# A minibinder against a Dyadobacter SRPBCC protein

The target was an SRPBCC domain-containing protein from an unclassified Dyadobacter, and its sequence may cover only one domain.

Target sequence: MEKKRIKKSITIDASKEKVWDVLMLDNYNSIWYACFSEGTVAVTDWQVGSKVIFKDGSENGLIGTVMINEPSKMLSVTYTGMLEGGKEDYESEAAKDFAGSEETYVLSENNNVTTLDISVDMGADYFDMMTEAWDHALVSIKELSENKN

Starting binder, 92 residues: SSASDRSGARILERIMYYAGAILKNKDLSDEEKLQKLKDLFKRHRDFFKRRRLIRKFAKKLVRKMKRIFPEVVEKFEEFLEEFDAELEAELN

Backbone model:
Amino acid sequence: MEKKRIKKSITIDASKEKVWDVLMLDNYNSIWYACFSEGTVAVTDWQVGSKVIFKDGSENGLIGTVMINEPSKMLSVTYTGMLEGGKEDYESEAAKDFAGSEETYVLSENNNVTTLDISVDMGADYFDMMTEAWDHALVSIKELSENKN
Amino acid sequence: SSASDRSGARILERIMYYAGAILKNKDLSDEEKLQKLKDLFKRHRDFFKRRRLIRKFAKKLVRKMKRIFPEVVEKFEEFLEEFDAELEAELN
């Protein structure tokens, strides 16, 4: 399947530490993950080299490895397989064809304004739909980050 | 939150990776391919149910595959029309 890369940037009136919490903590990321699929959660300890499963309520999802975790600076995940009906699939032709896709978040802060840059690989046919989903997700991340707790 | 009707492109991409692998599998008869494609979409019924735009897009993607796998995909398109109609009836 031909792959294409989404790159987007958004400015957020919050510290990079707050934006990082919105990206990484379950109570925040479950909210903006819903822009991609309702009920999606990340099952992981976020440690470099650890597995991450982005799992929906039907026990389906995507499996990756945390490649970079620099708190308040950078998160990168490289996909390695798929979750299908609760079963981890790394070896099927489907899973091997998907493997190697990357998803990366970069934060930089200047004067209490954080720039979030995202870079996400996907199938070229899905680029327009996924671009729209990321637009909604980035707005959600911004709103969550700018709200006072 | 209620953006789920339009979102789901990444999930559909995953499902279509599996559909492609089924169609390309030389160890399967056309009848086995068709049954596995039906089972694949039925397993993801809850995902498809509320995502009308995703169902419409999935039909377009499947139609593109007919150029390569005309016999299996033609029968699978018949299933997809029934599948879509069943889900629409449940939403109404």

The target's site combined a helical stretch bearing Tyr126, Met129 and Met130, strands bearing Asn60, Met82 and Glu84, a helical patch around Ala94 and Phe98, and an edge running from Ala34 to Glu38. The binder lay against it mainly through its first helix. All structures and binding effects here came from computational prediction, not laboratory measurement. Each mutant was built on the best design so far and compared with it, and only improvements were carried forward.

## The face of the first helix

The first mutant changed glycine 20 to histidine. The glycine, in the binder's first helix, had no steady contact with the target. With the binder modified in this way, its predicted affinity rose. His20 rested against the target's Met1, and the binder's Arg10 gained a salt bridge to the target's Glu103. The added contact may have helped, as may replacing a flexible glycine within a helix. His20 was carried forward.

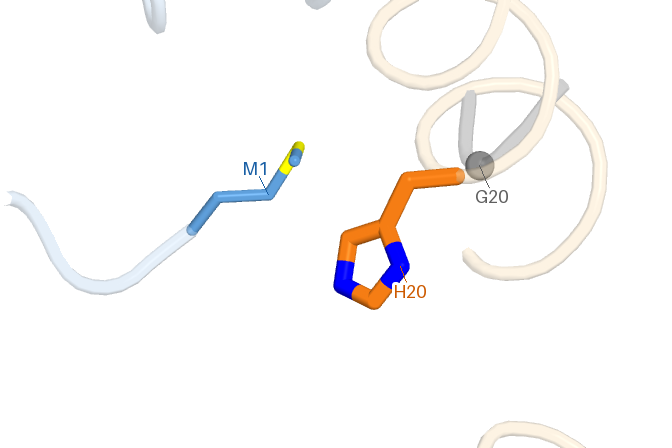
Glycine 20 to histidine beside the target's Met1, with the old side chain gray, the new one orange and target residues blue. Here and below, any dashes link polar atoms that lie close in one sampled model; the text counts only contacts that most of the models share.

Next came leucine 12 to lysine, replacing a side chain that leaned on the target's Tyr126. The prediction was that this probably left the binder holding on far less tightly. The mutant could not be placed on the target with confidence. A positive charge was presumably a poor match for the aromatic and methionine side chains nearby.

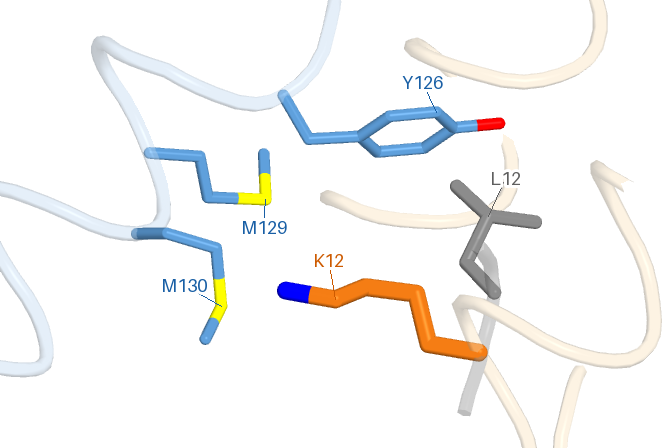
Leucine 12 to lysine, laid onto the earlier pose, with the target's Tyr126, Met129 and Met130.

The neighboring glutamate touched the target's Met122 and Tyr126 and hydrogen-bonded to the backbone of Gly123. The substitution here was glutamate 13 to lysine: predicted binding deteriorated sharply versus the best design so far. No reliable pose emerged. A long, positively charged side chain may have been hard to accommodate in this largely nonpolar spot.

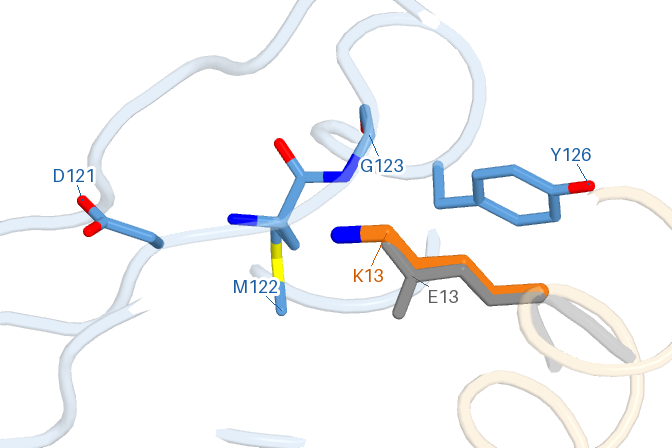
Glutamate 13 to lysine, laid onto the earlier pose, with the target's Asp121, Met122, Gly123 and Tyr126.

A double mutant combined leucine 12 to isoleucine with tyrosine 17 to glutamate. The leucine met the target's Tyr126, while the tyrosine nestled among its Met1, Met82, Ala94, Asp97 and Phe98. Against the best design so far, the pair was predicted to make a much poorer binder, with no dependable placement. Trading an aromatic ring for a carboxylate near the target's Asp97 looked the harsher change, but the substitutions were not separated.

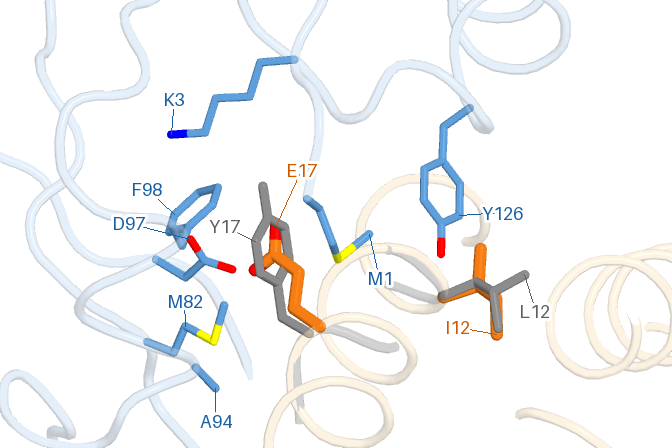
Tyrosine 17 to glutamate and leucine 12 to isoleucine, laid onto the earlier pose, with target residues including Met82, Asp97, Phe98 and Tyr126.

## The second helix and the N-terminal approach

In the binder's second helix, histidine 44 to arginine replaced a residue that hydrogen-bonded to the target's Glu84. The binder's modelled affinity fell. Arg44 formed a salt bridge with Glu84, but the binder's Arg14 lost touch with the target's Gly61, and its Tyr18 with Glu84. The binder's Arg14 and Arg43 already paired with that glutamate, so another bulky cation may have crowded them.

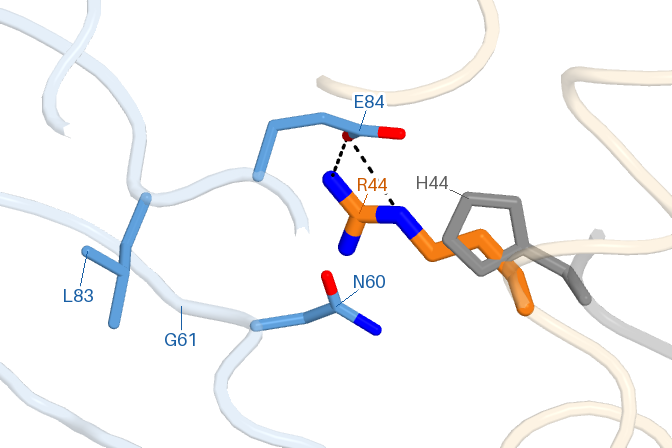
Histidine 44 to arginine, with the target's Asn60, Gly61, Leu83 and Glu84.

Arginine 6 to leucine was paired with alanine 9 to glutamate. The arginine, in the binder's opening loop, formed a salt bridge with the target's Glu132, and the alanine sat against its Met129 and Met130. Together they probably loosened binding, according to the prediction. Leu6 found no steady partner, while Glu9 touched the target's Met129 and Ala133 and made a backbone hydrogen bond with Phe36. The binder's Arg10, Leu12 and Glu13 each lost a contact. Either the missing salt bridge or the new charge beside methionine could have been responsible.

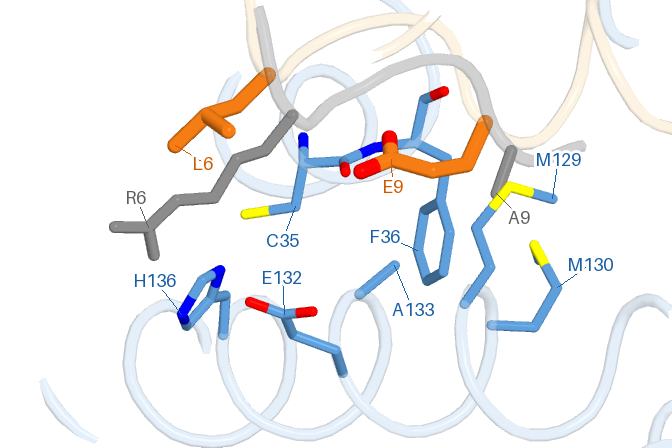
Alanine 9 to glutamate and arginine 6 to leucine, with target residues including Phe36, Met129, Glu132 and Ala133.

## The middle and far end of the first helix

Alanine 21 lay against the target's Glu93 and Ala94. The mutant was alanine 21 to valine: computed binding deteriorated greatly. Valine kept the same partners, although the binder's Arg14 came away from the target's Gly61 and Leu62. The contacts did not explain so large a loss. The branched side chain may have wedged the helix away from a close-fitting surface.

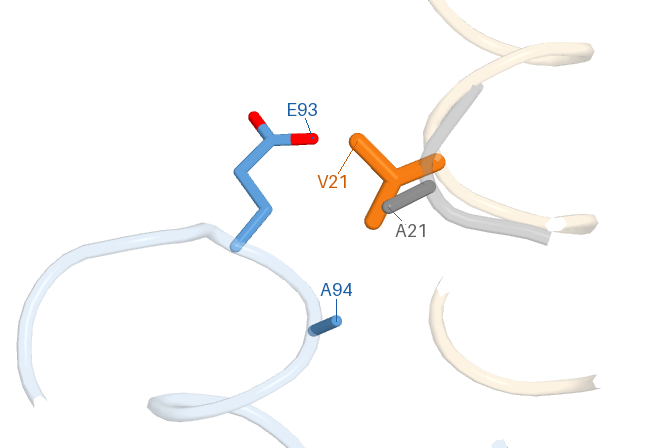
Alanine 21 to valine, with the target's Glu93 and Ala94.

Glutamate 13 to aspartate shortened the side chain that reached the target's Met122, Gly123 and Tyr126. Alongside it, tyrosine 17 to leucine removed the ring lying by the target's Met82 and Phe98. Relative to the best design so far, this was predicted to be a far poorer binder, and its position on the target was uncertain. Both replacements were smaller and may have fallen short of their partners, though neither could be blamed alone.

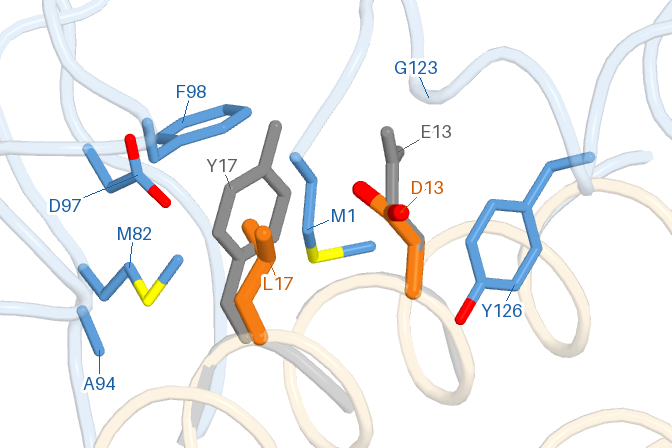
Tyrosine 17 to leucine and glutamate 13 to aspartate, laid onto the earlier pose, with target residues including Met82, Phe98, Gly123 and Tyr126.

Arginine 14 to methionine altered a residue that stretched across the target's Asn60, Gly61, Leu62 and Met82 and formed a salt bridge with Glu84. Through this substitution, predicted affinity rose. Met14 gave up the salt bridge and Leu62 but kept the other partners. The binder's Ser7, Ala9 and Arg10 gained hydrogen bonds to the target's backbone at Ala34 and Phe36, while a few side-chain contacts nearby lapsed. Methionine plausibly covered the strand surface without the cost of burying a charge. Met14 was kept.

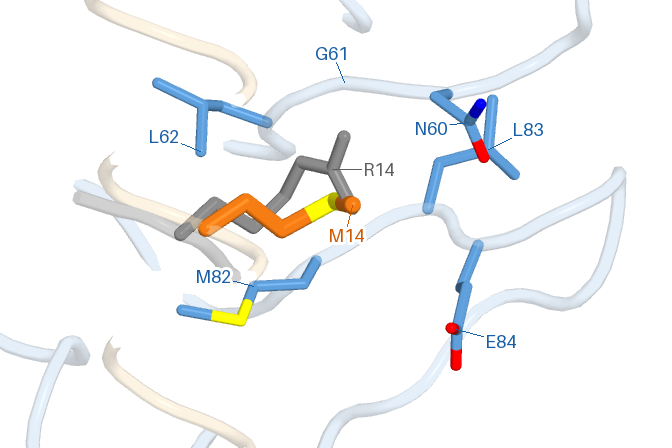
Arginine 14 to methionine, with the target's Asn60, Gly61, Leu62, Met82, Leu83 and Glu84.

The next mutant combined methionine 14 to arginine with tyrosine 17 to phenylalanine. The methionine covered the target's Asn60, Gly61 and Met82, and the tyrosine now touched its Met1, Met82, Asp97, Phe98 and Tyr126. The predicted result was probably much looser binding, with no trustworthy pose. Arg14 had been compatible with a defined pose earlier, which suggested that losing the tyrosine hydroxyl mattered, at least with arginine present.

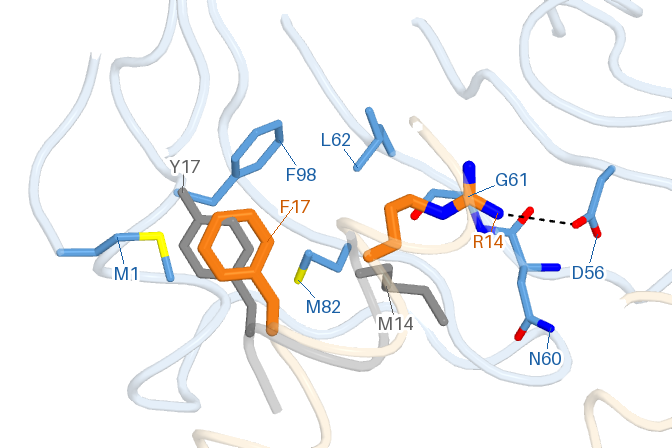
Tyrosine 17 to phenylalanine and methionine 14 to arginine, with target residues including Asn60, Gly61, Met82 and Phe98.

The same tyrosine, among the same target neighbors, was then changed alone. The substitution was tyrosine 17 to tryptophan: predicted binding held steady. Trp17 retained those neighbors, reached the target's Lys3 and Gly123, and made a backbone hydrogen bond with its Tyr126. The pocket appeared to accept a large aromatic ring with a polar group, though extra size brought no benefit. Tyr17 stayed.

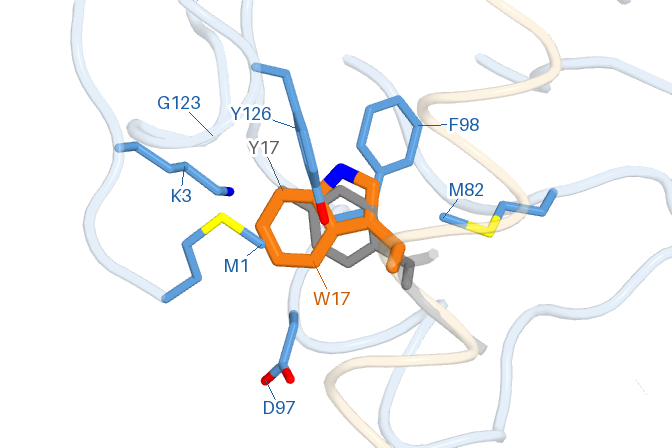
Tyrosine 17 to tryptophan, with target residues including Lys3, Met82, Phe98, Gly123 and Tyr126.

## The flanking helices and their first-helix neighbors

Histidine 44 to lysine came with phenylalanine 57 to glutamate. The histidine touched and hydrogen-bonded to the target's Glu84, and the phenylalanine, in the binder's third helix, rested on the target's Met129. Against the best design so far, the binder was predicted to be essentially unchanged. Lys44 formed a salt bridge with Glu84 and a hydrogen bond with the target's Asn60, and Glu57 still reached Met129. The binder's Arg10 and Ile11 lost their backbone hydrogen bonds with the target's Ser37. Both positions may have been tolerant, or their effects may have cancelled.

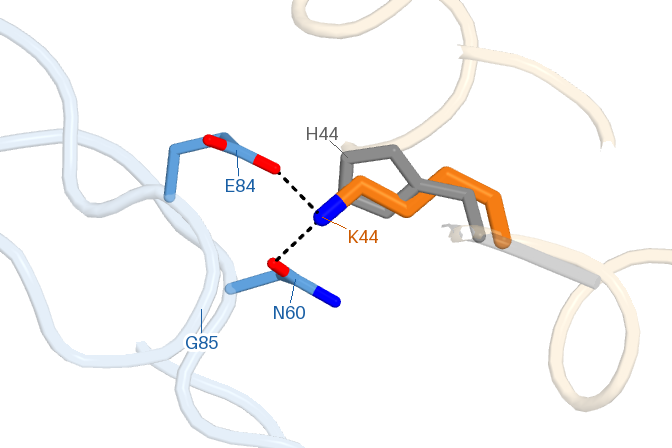
Histidine 44 to lysine, with the target's Asn60, Glu84 and Gly85.

Glutamate 13 to valine was made together with phenylalanine 57 to tyrosine. By then the glutamate touched only the target's Tyr126, and the phenylalanine its Met129. So modified, the binder gained predicted affinity. Val13 met both Tyr126 and the target's Met130, while Tyr57 kept Met129 and hydrogen-bonded to the target's Glu132. The binder's Tyr17 left the target's Met1 and gained a hydrogen bond to the backbone of Gly123. A compact hydrophobic residue plausibly suited the patch facing position 13, but this mutant could not apportion the credit. Both substitutions were carried forward.

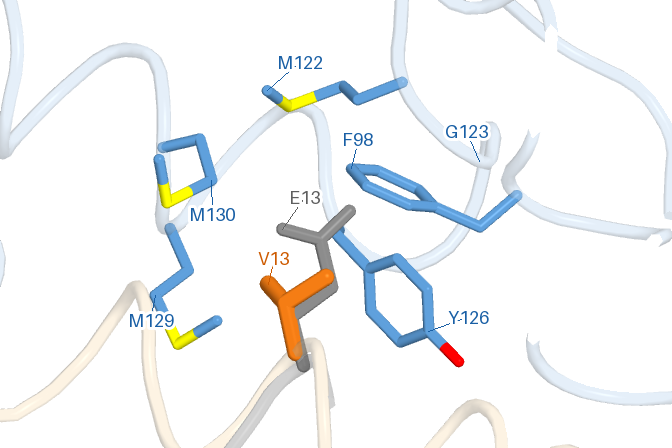
Glutamate 13 to valine, with target residues including Phe98, Tyr126, Met129 and Met130.

## The rim of the interface

Histidine 20 to glycine removed the side chain resting on the target's Met1. The prediction was that the binder probably held on just as tightly. Gly20 made no lasting contact, and the binder's Tyr17 lost its bond to the target's Gly123. The histidine's earlier benefit apparently depended on context and had faded as the interface changed. His20 remained in place.

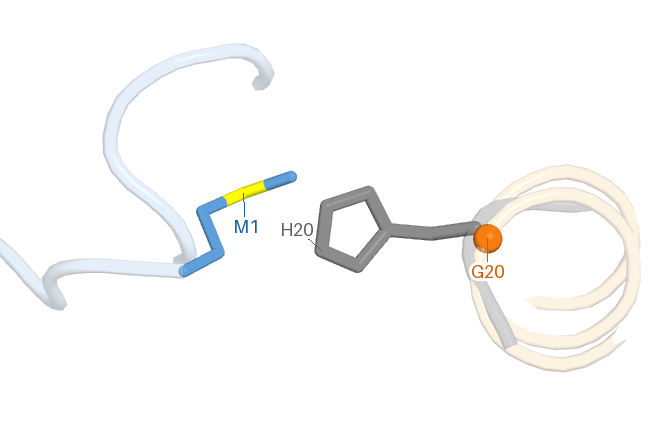
Histidine 20 to glycine, with the target's Met1.

Alanine 9 touched the target's Met129 and made a backbone hydrogen bond with its Phe36, while arginine 43 formed a salt bridge with the target's Glu84. The substitutions were alanine 9 to glutamate and arginine 43 to lysine: modelled binding deteriorated. Both new residues preserved those contacts, but the binder's Ser7, Arg10 and Ile11 lost backbone hydrogen bonds with the target's Glu38 and Ser37. Glu9 had now appeared in two weaker mutants, hinting that it disturbed this edge, although it was never tested alone.

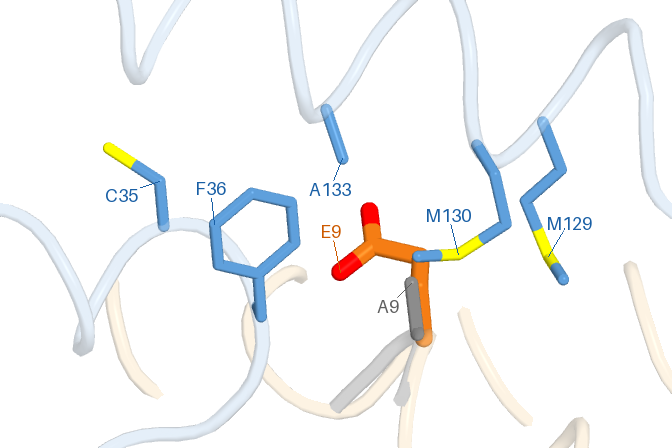
Alanine 9 to glutamate, with the target's Cys35, Phe36, Met129, Met130 and Ala133.

Serine 7 to threonine changed a loop residue that hydrogen-bonded to the target's backbone at Ala34 and Glu38. Compared with the best design so far, it was predicted to give an equivalent binder. Thr7 made the same bonds, presumably because it kept the hydroxyl, although the binder's Tyr17 lost its bond to the target's Gly123. Ser7 stayed.

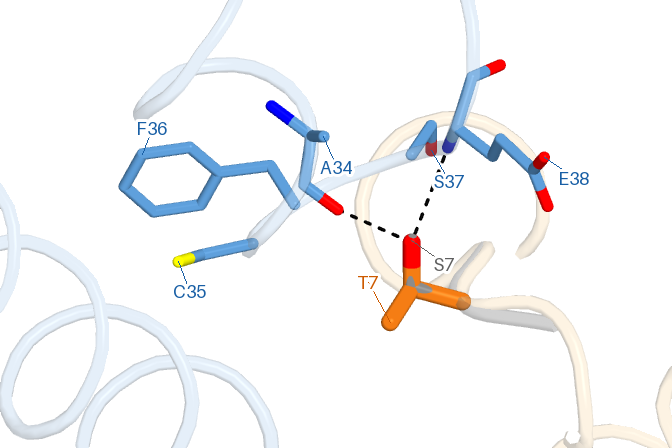
Serine 7 to threonine, with the target's Ala34 through Glu38.

Arginine 6 to alanine trimmed a side chain that by this stage only grazed the target's Glu38. With this change, computed affinity held steady. Ala6 lay against Glu38, and no other contact shifted. The arginine seemed to be contributing little in this design.

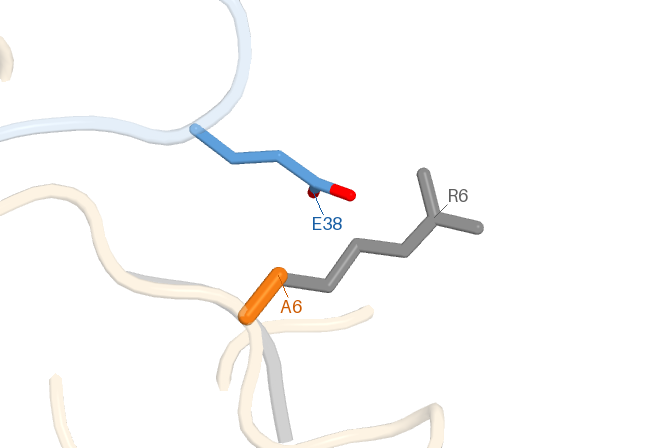
Arginine 6 to alanine, with the target's Glu38.

Tyrosine 57 to leucine replaced the ring that touched the target's Met129 and hydrogen-bonded to its Glu132. In the prediction, binding was probably just as tight. Leu57 kept Met129 but lost the hydrogen bond. The binder's Arg6 picked up the target's His136, while its Lys64 left the target's Asp125. The tyrosine therefore seemed dispensable, which pointed indirectly to Val13 as the more useful half of the earlier pair.

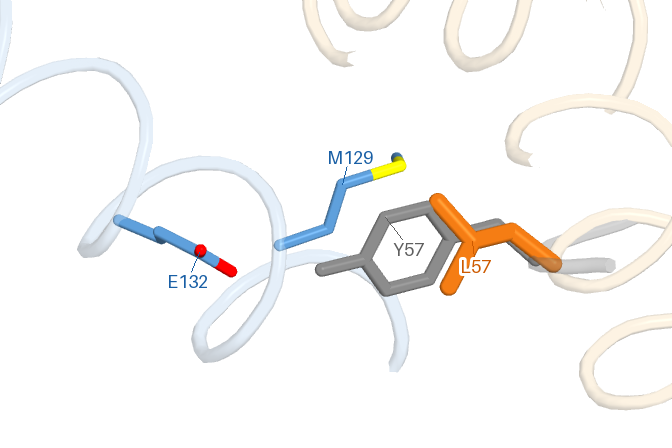
Tyrosine 57 to leucine, with the target's Met129 and Glu132.

## The resulting interface

The best design overall carried glutamate 13 to valine, arginine 14 to methionine, glycine 20 to histidine and phenylalanine 57 to tyrosine. It was predicted to bind far better than the starting design, with a confidently modelled interface.

Final sequence: SSASDRSGARILVMIMYYAHAILKNKDLSDEEKLQKLKDLFKRHRDFFKRRRLIRKYAKKLVRKMKRIFPEVVEKFEEFLEEFDAELEAELN

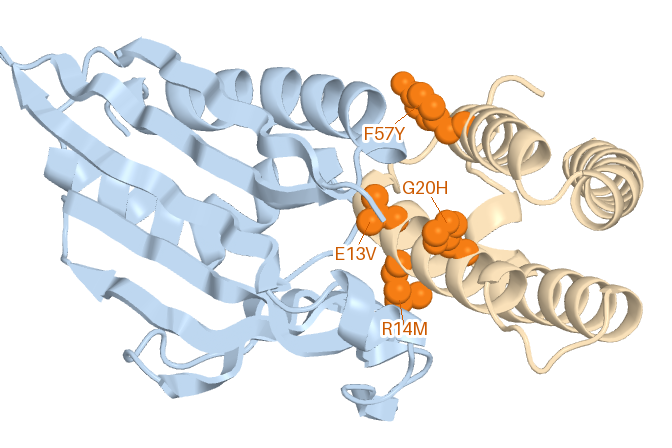
The whole final complex, with the target pale blue, the binder pale orange and the side chains that differ from the start as orange spheres.

## What the target wanted from a binder

The predictions favored a first helix with a largely uncharged contact face. Leu12 and Val13 supplied hydrophobic side chains for the target's Tyr126, Met129 and Met130, and methionine outperformed arginine at position 14, over the target's Asn60, Gly61 and Met82. Position 17 did best with tyrosine or tryptophan beside the target's Phe98. Position 21 favored a small alanine against the target's Glu93 and Ala94.

Polar contacts framed this core. The binder's Ser7 and residues 9 to 11 hydrogen-bonded along the target's Ala34 to Glu38 edge, its Tyr18 bonded to the target's Asp89, and its Arg43 and His44 engaged the target's Glu84. In the later designs, positions 6, 20 and 57 were forgiving, and threonine could stand in at 7.

The predictions argued against lysine at 12 or 13, valine at 21 and arginine at 44. Glutamate at 9, and glutamate, leucine or phenylalanine at 17, also looked unfavorable, though each was seen only alongside another substitution. Overall, they favored close nonpolar fit and intact backbone hydrogen bonds over additional salt bridges.